The target is the response regulator MprA from Calidithermus.

Target sequence: MALILVVDDEASIRSFLRRTLSLYGHEVMVGETGLQAVEITAERCPDLMILDYNLPGLDGLEVLEAVARRCPSHKVLMLTGREDHEVEDRAVALGVGAFVQKPIDLNRLIALVDALLESP

Starting minibinder sequence: SNRPHVEISLEDFMREFMTEEEQREVMAAIKRDGMAIQEDEDGNKVIIEYAIDDDGDDVVNVYLDMAGQ

The two are predicted to dock like this:
């Protein structure tokens, strides 16, 4: 059982991921915006953050940077639309555990979550 | 079949989790069988069962069937 934060501005995707990951025995927190993600992590550091790059307000890179300062042991799986290499390079420099372009196969998403949570 | 599932809009699921080619394949399977199965090389399956919700909207019931279970 791990604590997972899902940050996505689409309600159906947040609900789907929350419910799916909860069936796998995880505790799941959700955020709609980059600011909410920063506020949530100020109170509790997740074991894994599943983070969409395209967020209203603070984008996913801004969130990643802010959370990395507060939660140095967390893992991050970043999801993006077809972004350029600059975004990926910056995410890697900020310590993202995995950077994945949407659409993502659901089986692969679950496998990545498991791998990141078991990584030292 | 007896496994828990999670409901989501058909349109949202296809857009978020499927390429355009996969969307066409899944829609053909739904039209033919009412459901589709996506399996990876390790034998893990996503089972996608078409339904209509109480408001008349197209949804899917999504079941995850990991290899060895």
């Amino acid at each position: 059982m791990a604590l997972i934060l899902v940050v996505d501005d689409e309600a159906s995707i947040r609900s789907f991921l929350r419910r799916t990951l909860s069936l796998y025995g995880h505790e799941v927190m959700v955020g709609e915006t980059g600011l909410q993600a920063v506020e949530i992590t100020a109170e509790r550091c997740p074991d894994l953050m599943i983070l969409d790059y395209n967020l209203p307000g603070l984008d996913g890179l801004e969130v990643l940077e802010a959370v990395a300062r507060r939660c140095p042991s967390h893992k991050v799986l970043m999801l993006t639309g077809r972004e350029d290499h600059e975004v990926e390079d910056r995410a890697v420099a900020l310590g993202v555990g995995a950077f994945v372009q949407k659409p993502i196969d659901l089986n692969r998403l679950i496998a990545l979550v498991d791998a990141l949570l078991e990584s030292p | 079949s007896n496994r828990p599932h999670v409901e989501i809009s058909l349109e949202d699921f296809m857009r978020e989790f499927m390429t355009e080619e996969e969307q066409r394949e899944v829609m053909a399977a739904i039209k033919r069988d009412g459901m589709a199965i996506q399996e990876d090389e390790d034998g893990n399956k996503v089972i996608i069962e078409y339904a209509i919700d109480d408001d008349g909207d197209d949804v899917v019931n999504v079941y995850l069937d990991m290899a060895g279970q």

All structures and effects on binding described here are computed predictions, presumably reasonable guesses but not measurements.

## Mutant 1: V62→N

The substitution V62→N, in the binder's fourth strand, is predicted to be strongly deleterious. In the starting design, V62 rests against the aromatic ring of target F16, whereas the mutant cannot be placed on the target with confidence. Asparagine is close to valine in size, so the likely problem is polarity: its amide needs hydrogen-bond partners that a phenyl ring does not readily offer. The starting design remains the current lead.

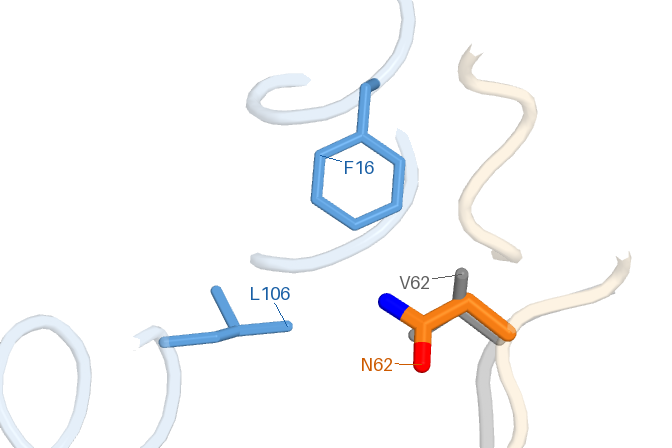
V62→N laid onto the starting pose, with the old side chain in gray, the new one in orange, and target F16 and L106 in blue. Here and below, any dashes link polar atoms that lie close in one sampled model; the text goes by what most predictions agree on, which may be fewer bonds.

## Mutant 2: I8→L

In the first strand, I8→L is predicted to be neutral, and it is not kept. Leucine lies against target F16 just as isoleucine does, which suggests that either branching pattern can supply the hydrophobic surface. Elsewhere, binder D12 loses its hydrogen bond to target S12 and binder F13 loses contact with target F16, while binder E16 is no longer near the like charge of target D8. These losses and that relief may roughly cancel.

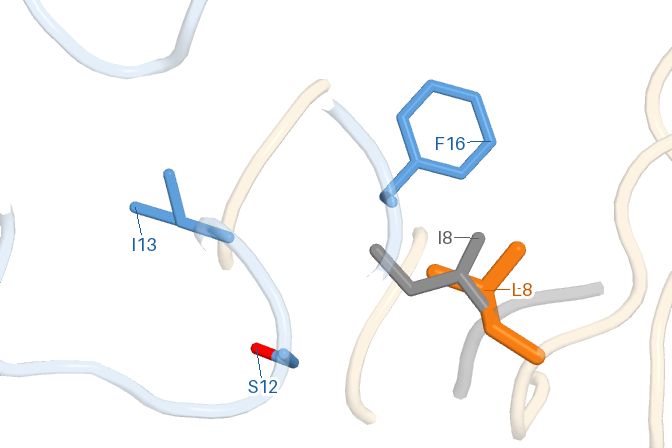
I8→L with target S12, I13 and F16.

## Mutant 3: M18→F

With M18→F, in the loop after the first helix, the binder is predicted to bind much more weakly. M18 only grazes target P103, yet phenylalanine here leaves no reliable model of the complex. So marginal a contact does not explain the result. Perhaps the flexible methionine fits within the binder in a way that a rigid ring cannot.

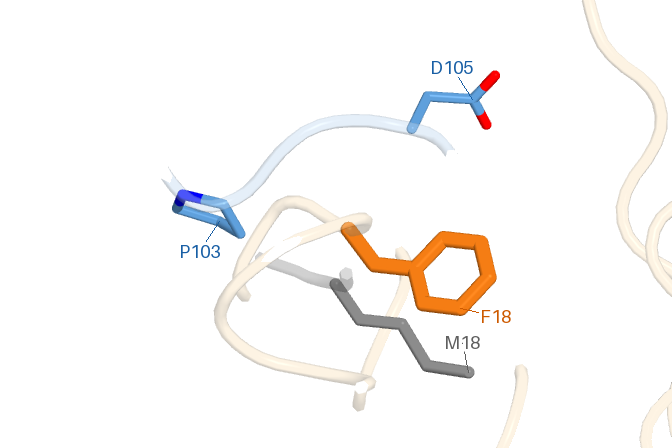
M18→F superimposed on the starting pose, near target P103 and D105.

## Mutant 4: F17→M

One residue earlier in the same loop, F17→M is computed to be unfavorable. Binder F17 packs against target F16 and L106; methionine still meets target F16 but trades L106 for I104. The hydrogen bond from binder D12 to target S12 disappears, as do the contact of binder F13 with target F16 and the close approach of binder E16 to target D8. Methionine is hydrophobic, but its slender chain probably fills this space less well than a flat ring.

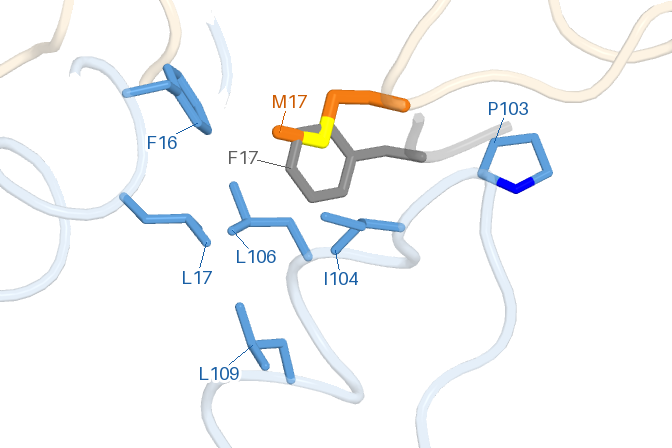
F17→M among target F16, L17, P103, I104, L106 and L109.

## Mutant 5: F17→L

Again made from the starting design, F17→L is predicted to be strongly deleterious. Leucine touches target F16 and I104 and gives up L106, with the same changes elsewhere as methionine. The contacts therefore do not say why leucine fares worse. One possibility is that its shorter, branched chain is less able to adapt to the space the ring leaves.

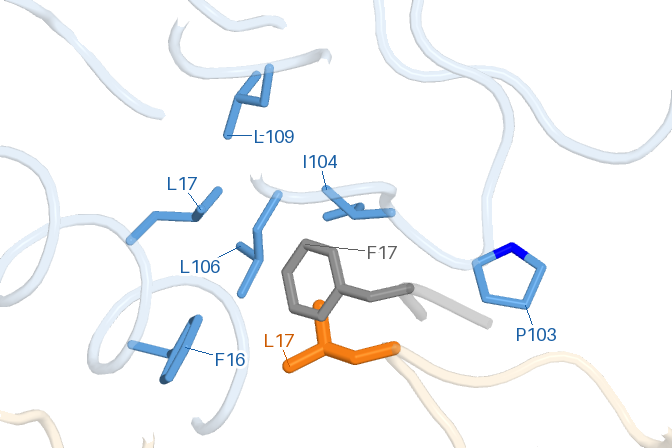
F17→L in the starting design, with target F16, I104, L106 and their neighbors.

## Mutant 6: E16→P

The mutant carrying E16→P, just past the end of the first helix, is predicted to bind more tightly. Glutamate has mixed surroundings here: it packs against target I13 and K102 and forms a salt bridge with that lysine, but it also sits close to the acidic target residues D8 and E10. Proline gives up the lysine and removes the repulsion, while keeping the I13 contact and the backbone hydrogen bond to target I104.

Nearby, binder F17 gains contact with target I13, and binder T19 with target P103. Binder D12 loses its hydrogen bond to target S12, and binder V46 its contact with target L106. Relief of charge repulsion, perhaps helped by a stiffer loop, seems to outweigh the losses, so a salt bridge is best judged together with the charges around it. This mutant becomes the current lead.

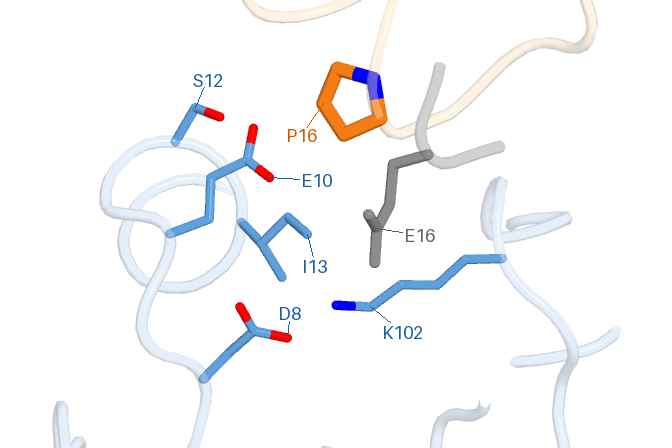
E16→P with target D8, E10, S12, I13 and K102.

## Mutant 7: M14→A

Added to the proline-containing lead, M14→A in the first helix is computed to be highly unfavorable. M14 makes no lasting contact with the target, but trimming it to a methyl group leaves the binding mode uncertain. The interface contacts offer no explanation. The methionine may instead support the binder's own fold, holding its neighbors F13 and F17 in position.

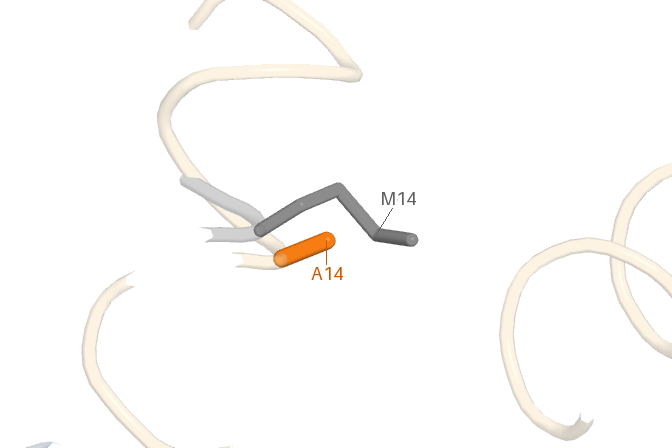
M14→A overlaid on the current lead's pose, with no target residue close enough to draw.

## Mutant 8: M18→R

Back in the loop, M18→R is predicted to bind far more weakly than the current lead. Where methionine brushes target P103, arginine yields no trustworthy placement of the binder. Its charge might contribute, but uncharged phenylalanine has a similar effect. An inference that covers both is that this position depends on methionine's particular size and pliable, nonpolar character to keep the loop in shape.

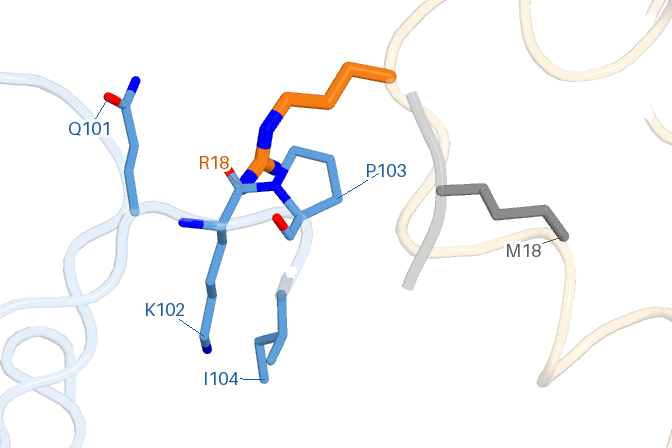
M18→R laid onto the current lead's pose, beside target Q101, K102, P103 and I104.

## Mutant 9: K45→T

The third-strand substitution K45→T is predicted to be strongly deleterious. Lysine and threonine alike make only glancing contact with target N107, so the local contacts do not account for an effect this large. The visible loss is on the next strand, where binder L64 no longer reaches target I110. Although threonine generally suits strands, it may alter how this sheet sits against the target.

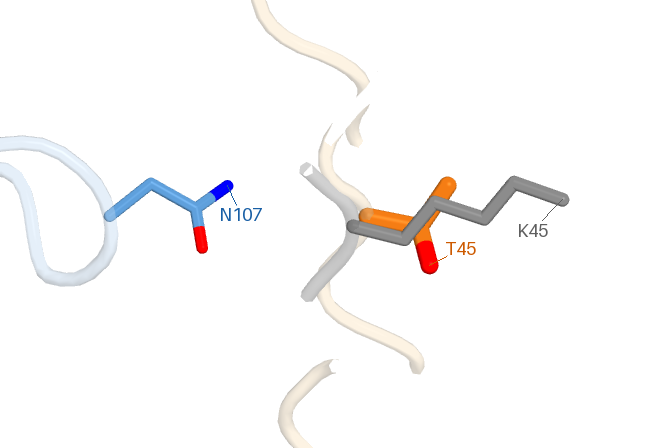
K45→T next to target N107.

## Mutant 10: M66→R

Near the binder's C terminus, the loop substitution M66→R is computed to be favorable. In the current lead, methionine lies against target Y24, N107, I110 and A111. Arginine keeps the packing with Y24 and I110, lets go of A111, and makes a hydrogen bond to N107. Binder V46 also regains its contact with target L106.

This patch of the target mixes nonpolar and polar groups, and arginine plausibly serves both: its methylene chain packs much as methionine does, while its guanidinium group can donate hydrogen bonds. The substitution is carried forward, making the current lead E16→P + M66→R.

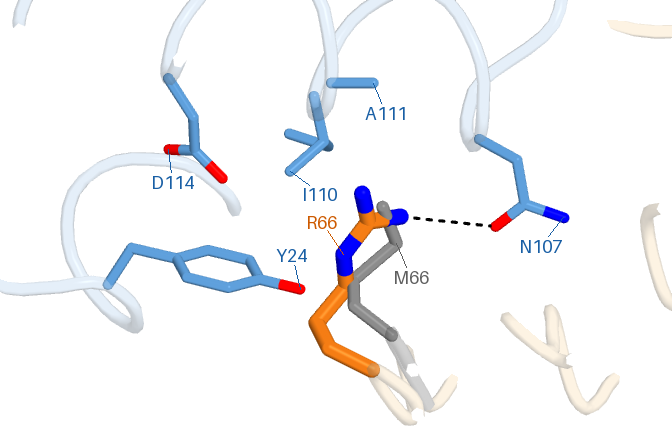
M66→R with target Y24, N107, I110, A111 and D114.

## Mutant 11: E22→Q

E22→Q, in the second helix, is predicted to leave binding essentially unchanged. Neither glutamate nor glutamine touches the target consistently. Replacing the carboxylate with an amide preserves the side chain's shape, and the charge appears to matter little this far from the interface. The current lead keeps E22.

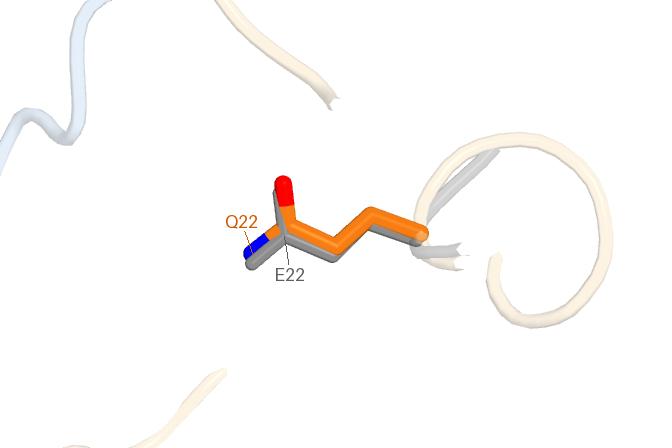
E22→Q, with no target residue near enough to be shown.

## Mutant 12: M14→A

Repeated now that the binder carries R66, M14→A is computed to be unfavorable. As before, methionine has no steady partner on the target, and alanine finds none. The penalty is smaller than in mutant 7, possibly because the arginine helps anchor the complex. Seeing a loss in both backgrounds supports the idea that M14 has a structural role within the binder.

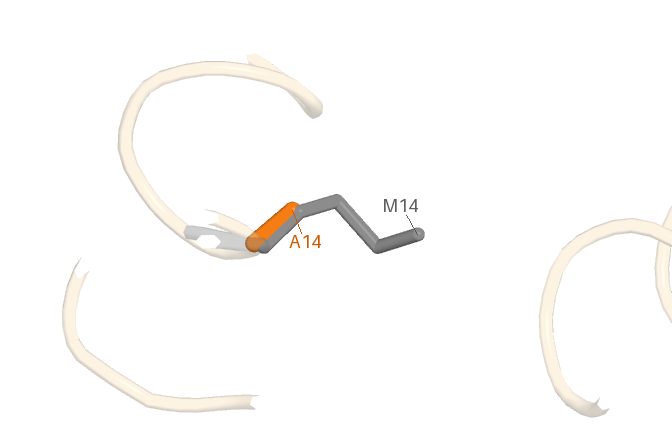
M14→A in the R66-containing binder, with no target residue within drawing range.

## Mutant 13: F17→Y

At loop position 17, F17→Y is predicted to be severely deleterious. In the current lead, the phenyl ring nestles among target I13, F16, I104 and L106; with tyrosine, no convincing bound arrangement emerges. The only chemical difference is a hydroxyl at the tip of the ring. In such hydrophobic surroundings, that group probably lacks room, a hydrogen-bond partner, or both.

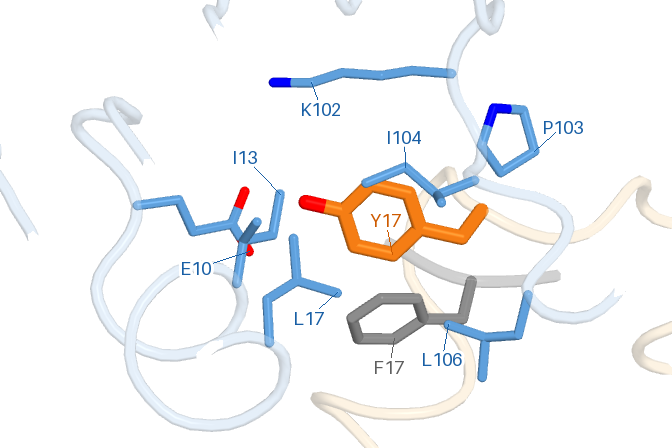
F17→Y superimposed on the current lead's pose, with target E10, I13, L17, K102, P103, I104 and L106.

## Mutant 14: V46→F

With V46→F in its third strand, the binder is predicted to bind more weakly. Valine contacts target L106, and phenylalanine keeps that contact while extending to target N107. No lost interaction explains the result, although the larger ring may fit awkwardly where valine sits comfortably. Touching more of the target does not by itself improve a design.

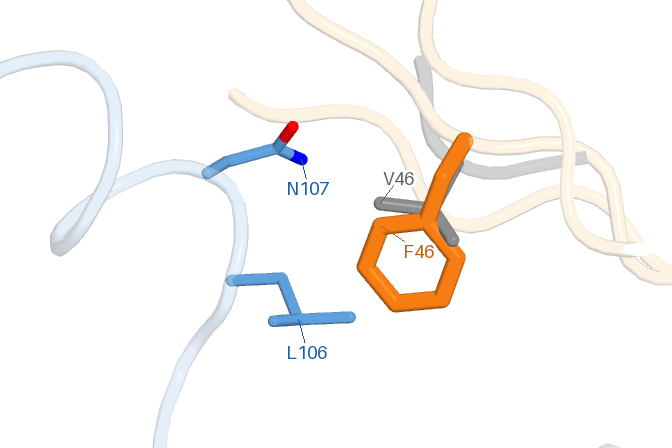
V46→F beside target L106 and N107.

## Mutant 15: E39→S

In the second strand, E39→S is predicted to be neutral. Glutamate only skims target N107, and the much smaller serine does the same. Neither length nor negative charge seems important at this peripheral position, and the substitution is not adopted.

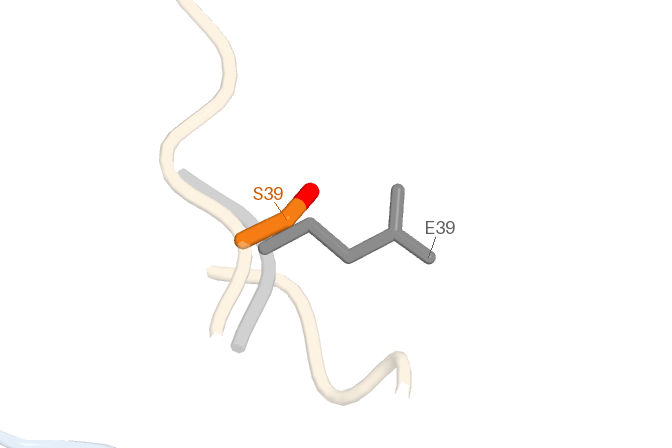
E39→S, shown without target residues because none is close enough to draw.

## Mutant 16: V62→I

The fourth-strand mutant V62→I is predicted to bind about as tightly as the current lead, which stays as it is. Isoleucine preserves valine's contact with target F16, and its extra carbon brings no new partner. Both residues are nonpolar and β-branched. Set beside the asparagine of mutant 1, this suggests that position 62 needs hydrophobic character but allows a little latitude in size.

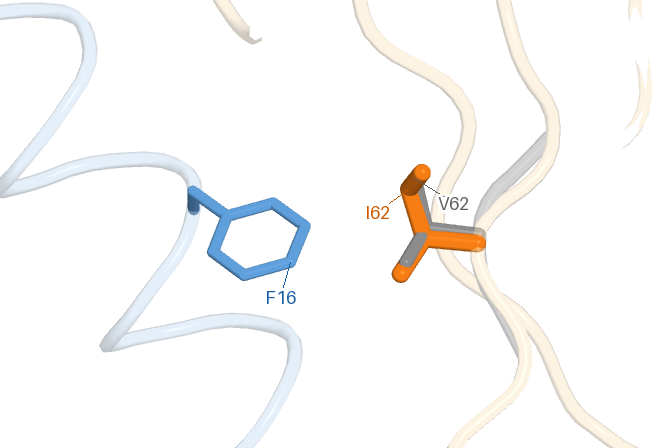
V62→I against target F16.

## Mutant 17: F17→L

Revisited in the lead containing P16 and R66, F17→L is computed to be highly unfavorable. Leucine retains target F16 and I104 but loses the ring's contacts with target I13 and L106. Binder F13 also comes away from target L106. The gains made elsewhere evidently do not compensate, probably because leucine cannot span this hydrophobic patch.

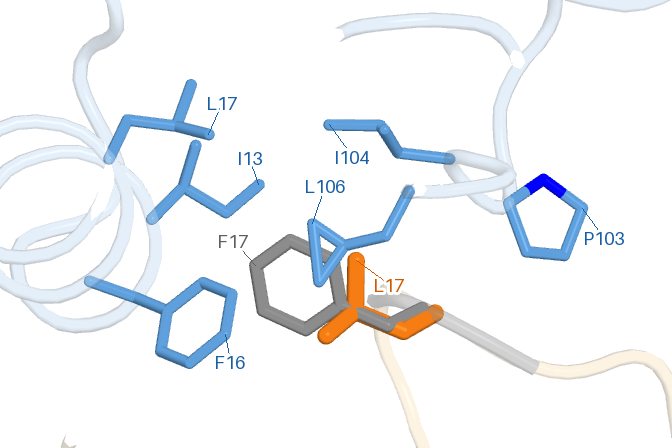
F17→L in the current lead, among target I13, F16, L17, P103, I104 and L106.

## The final design and what the target favors

The best design overall is E16→P + M66→R. It is predicted to bind much more tightly than the starting design, and its interface is modelled with confidence.

Final sequence: SNRPHVEISLEDFMRPFMTEEEQREVMAAIKRDGMAIQEDEDGNKVIIEYAIDDDGDDVVNVYLDRAGQ

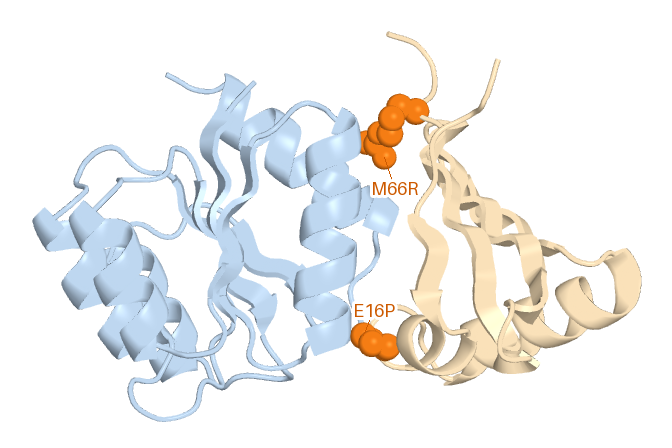
The whole final complex, with the target in pale blue, the binder in pale orange, and the side chains from E16→P + M66→R as orange spheres.

The predictions favor a binder that closely covers the hydrophobic surface formed by target I13, F16, I104 and L106. Binder position 17 is central and prefers phenylalanine to methionine, leucine or tyrosine. Around it, binder V6, I8, F13 and V62 gather on target F16, while binder F13 and V46 meet target L106. Similar aliphatic residues are tolerated at binder positions 8 and 62, but a polar amide at 62 and a bulky ring at 46 are disfavored. Binder P4 and L64 extend the packing, the former to target L23 and the latter to target T20, Y24 and I110, though neither is varied here.

At the edges, the favored side chains match mixed chemistry. Near target D8 and E10, binder position 16 does better with uncharged proline than with glutamate, keeping its backbone hydrogen bond to target I104. At binder position 66, the predictions prefer arginine, which both packs against target Y24 and I110 and hydrogen-bonds to target N107.

Binder E22 and E39 accept the polar replacements tried, but little contact with the target does not make a residue free to change. The predictions favor retaining binder M14, M18 and K45, which may hold the contacting residues in place.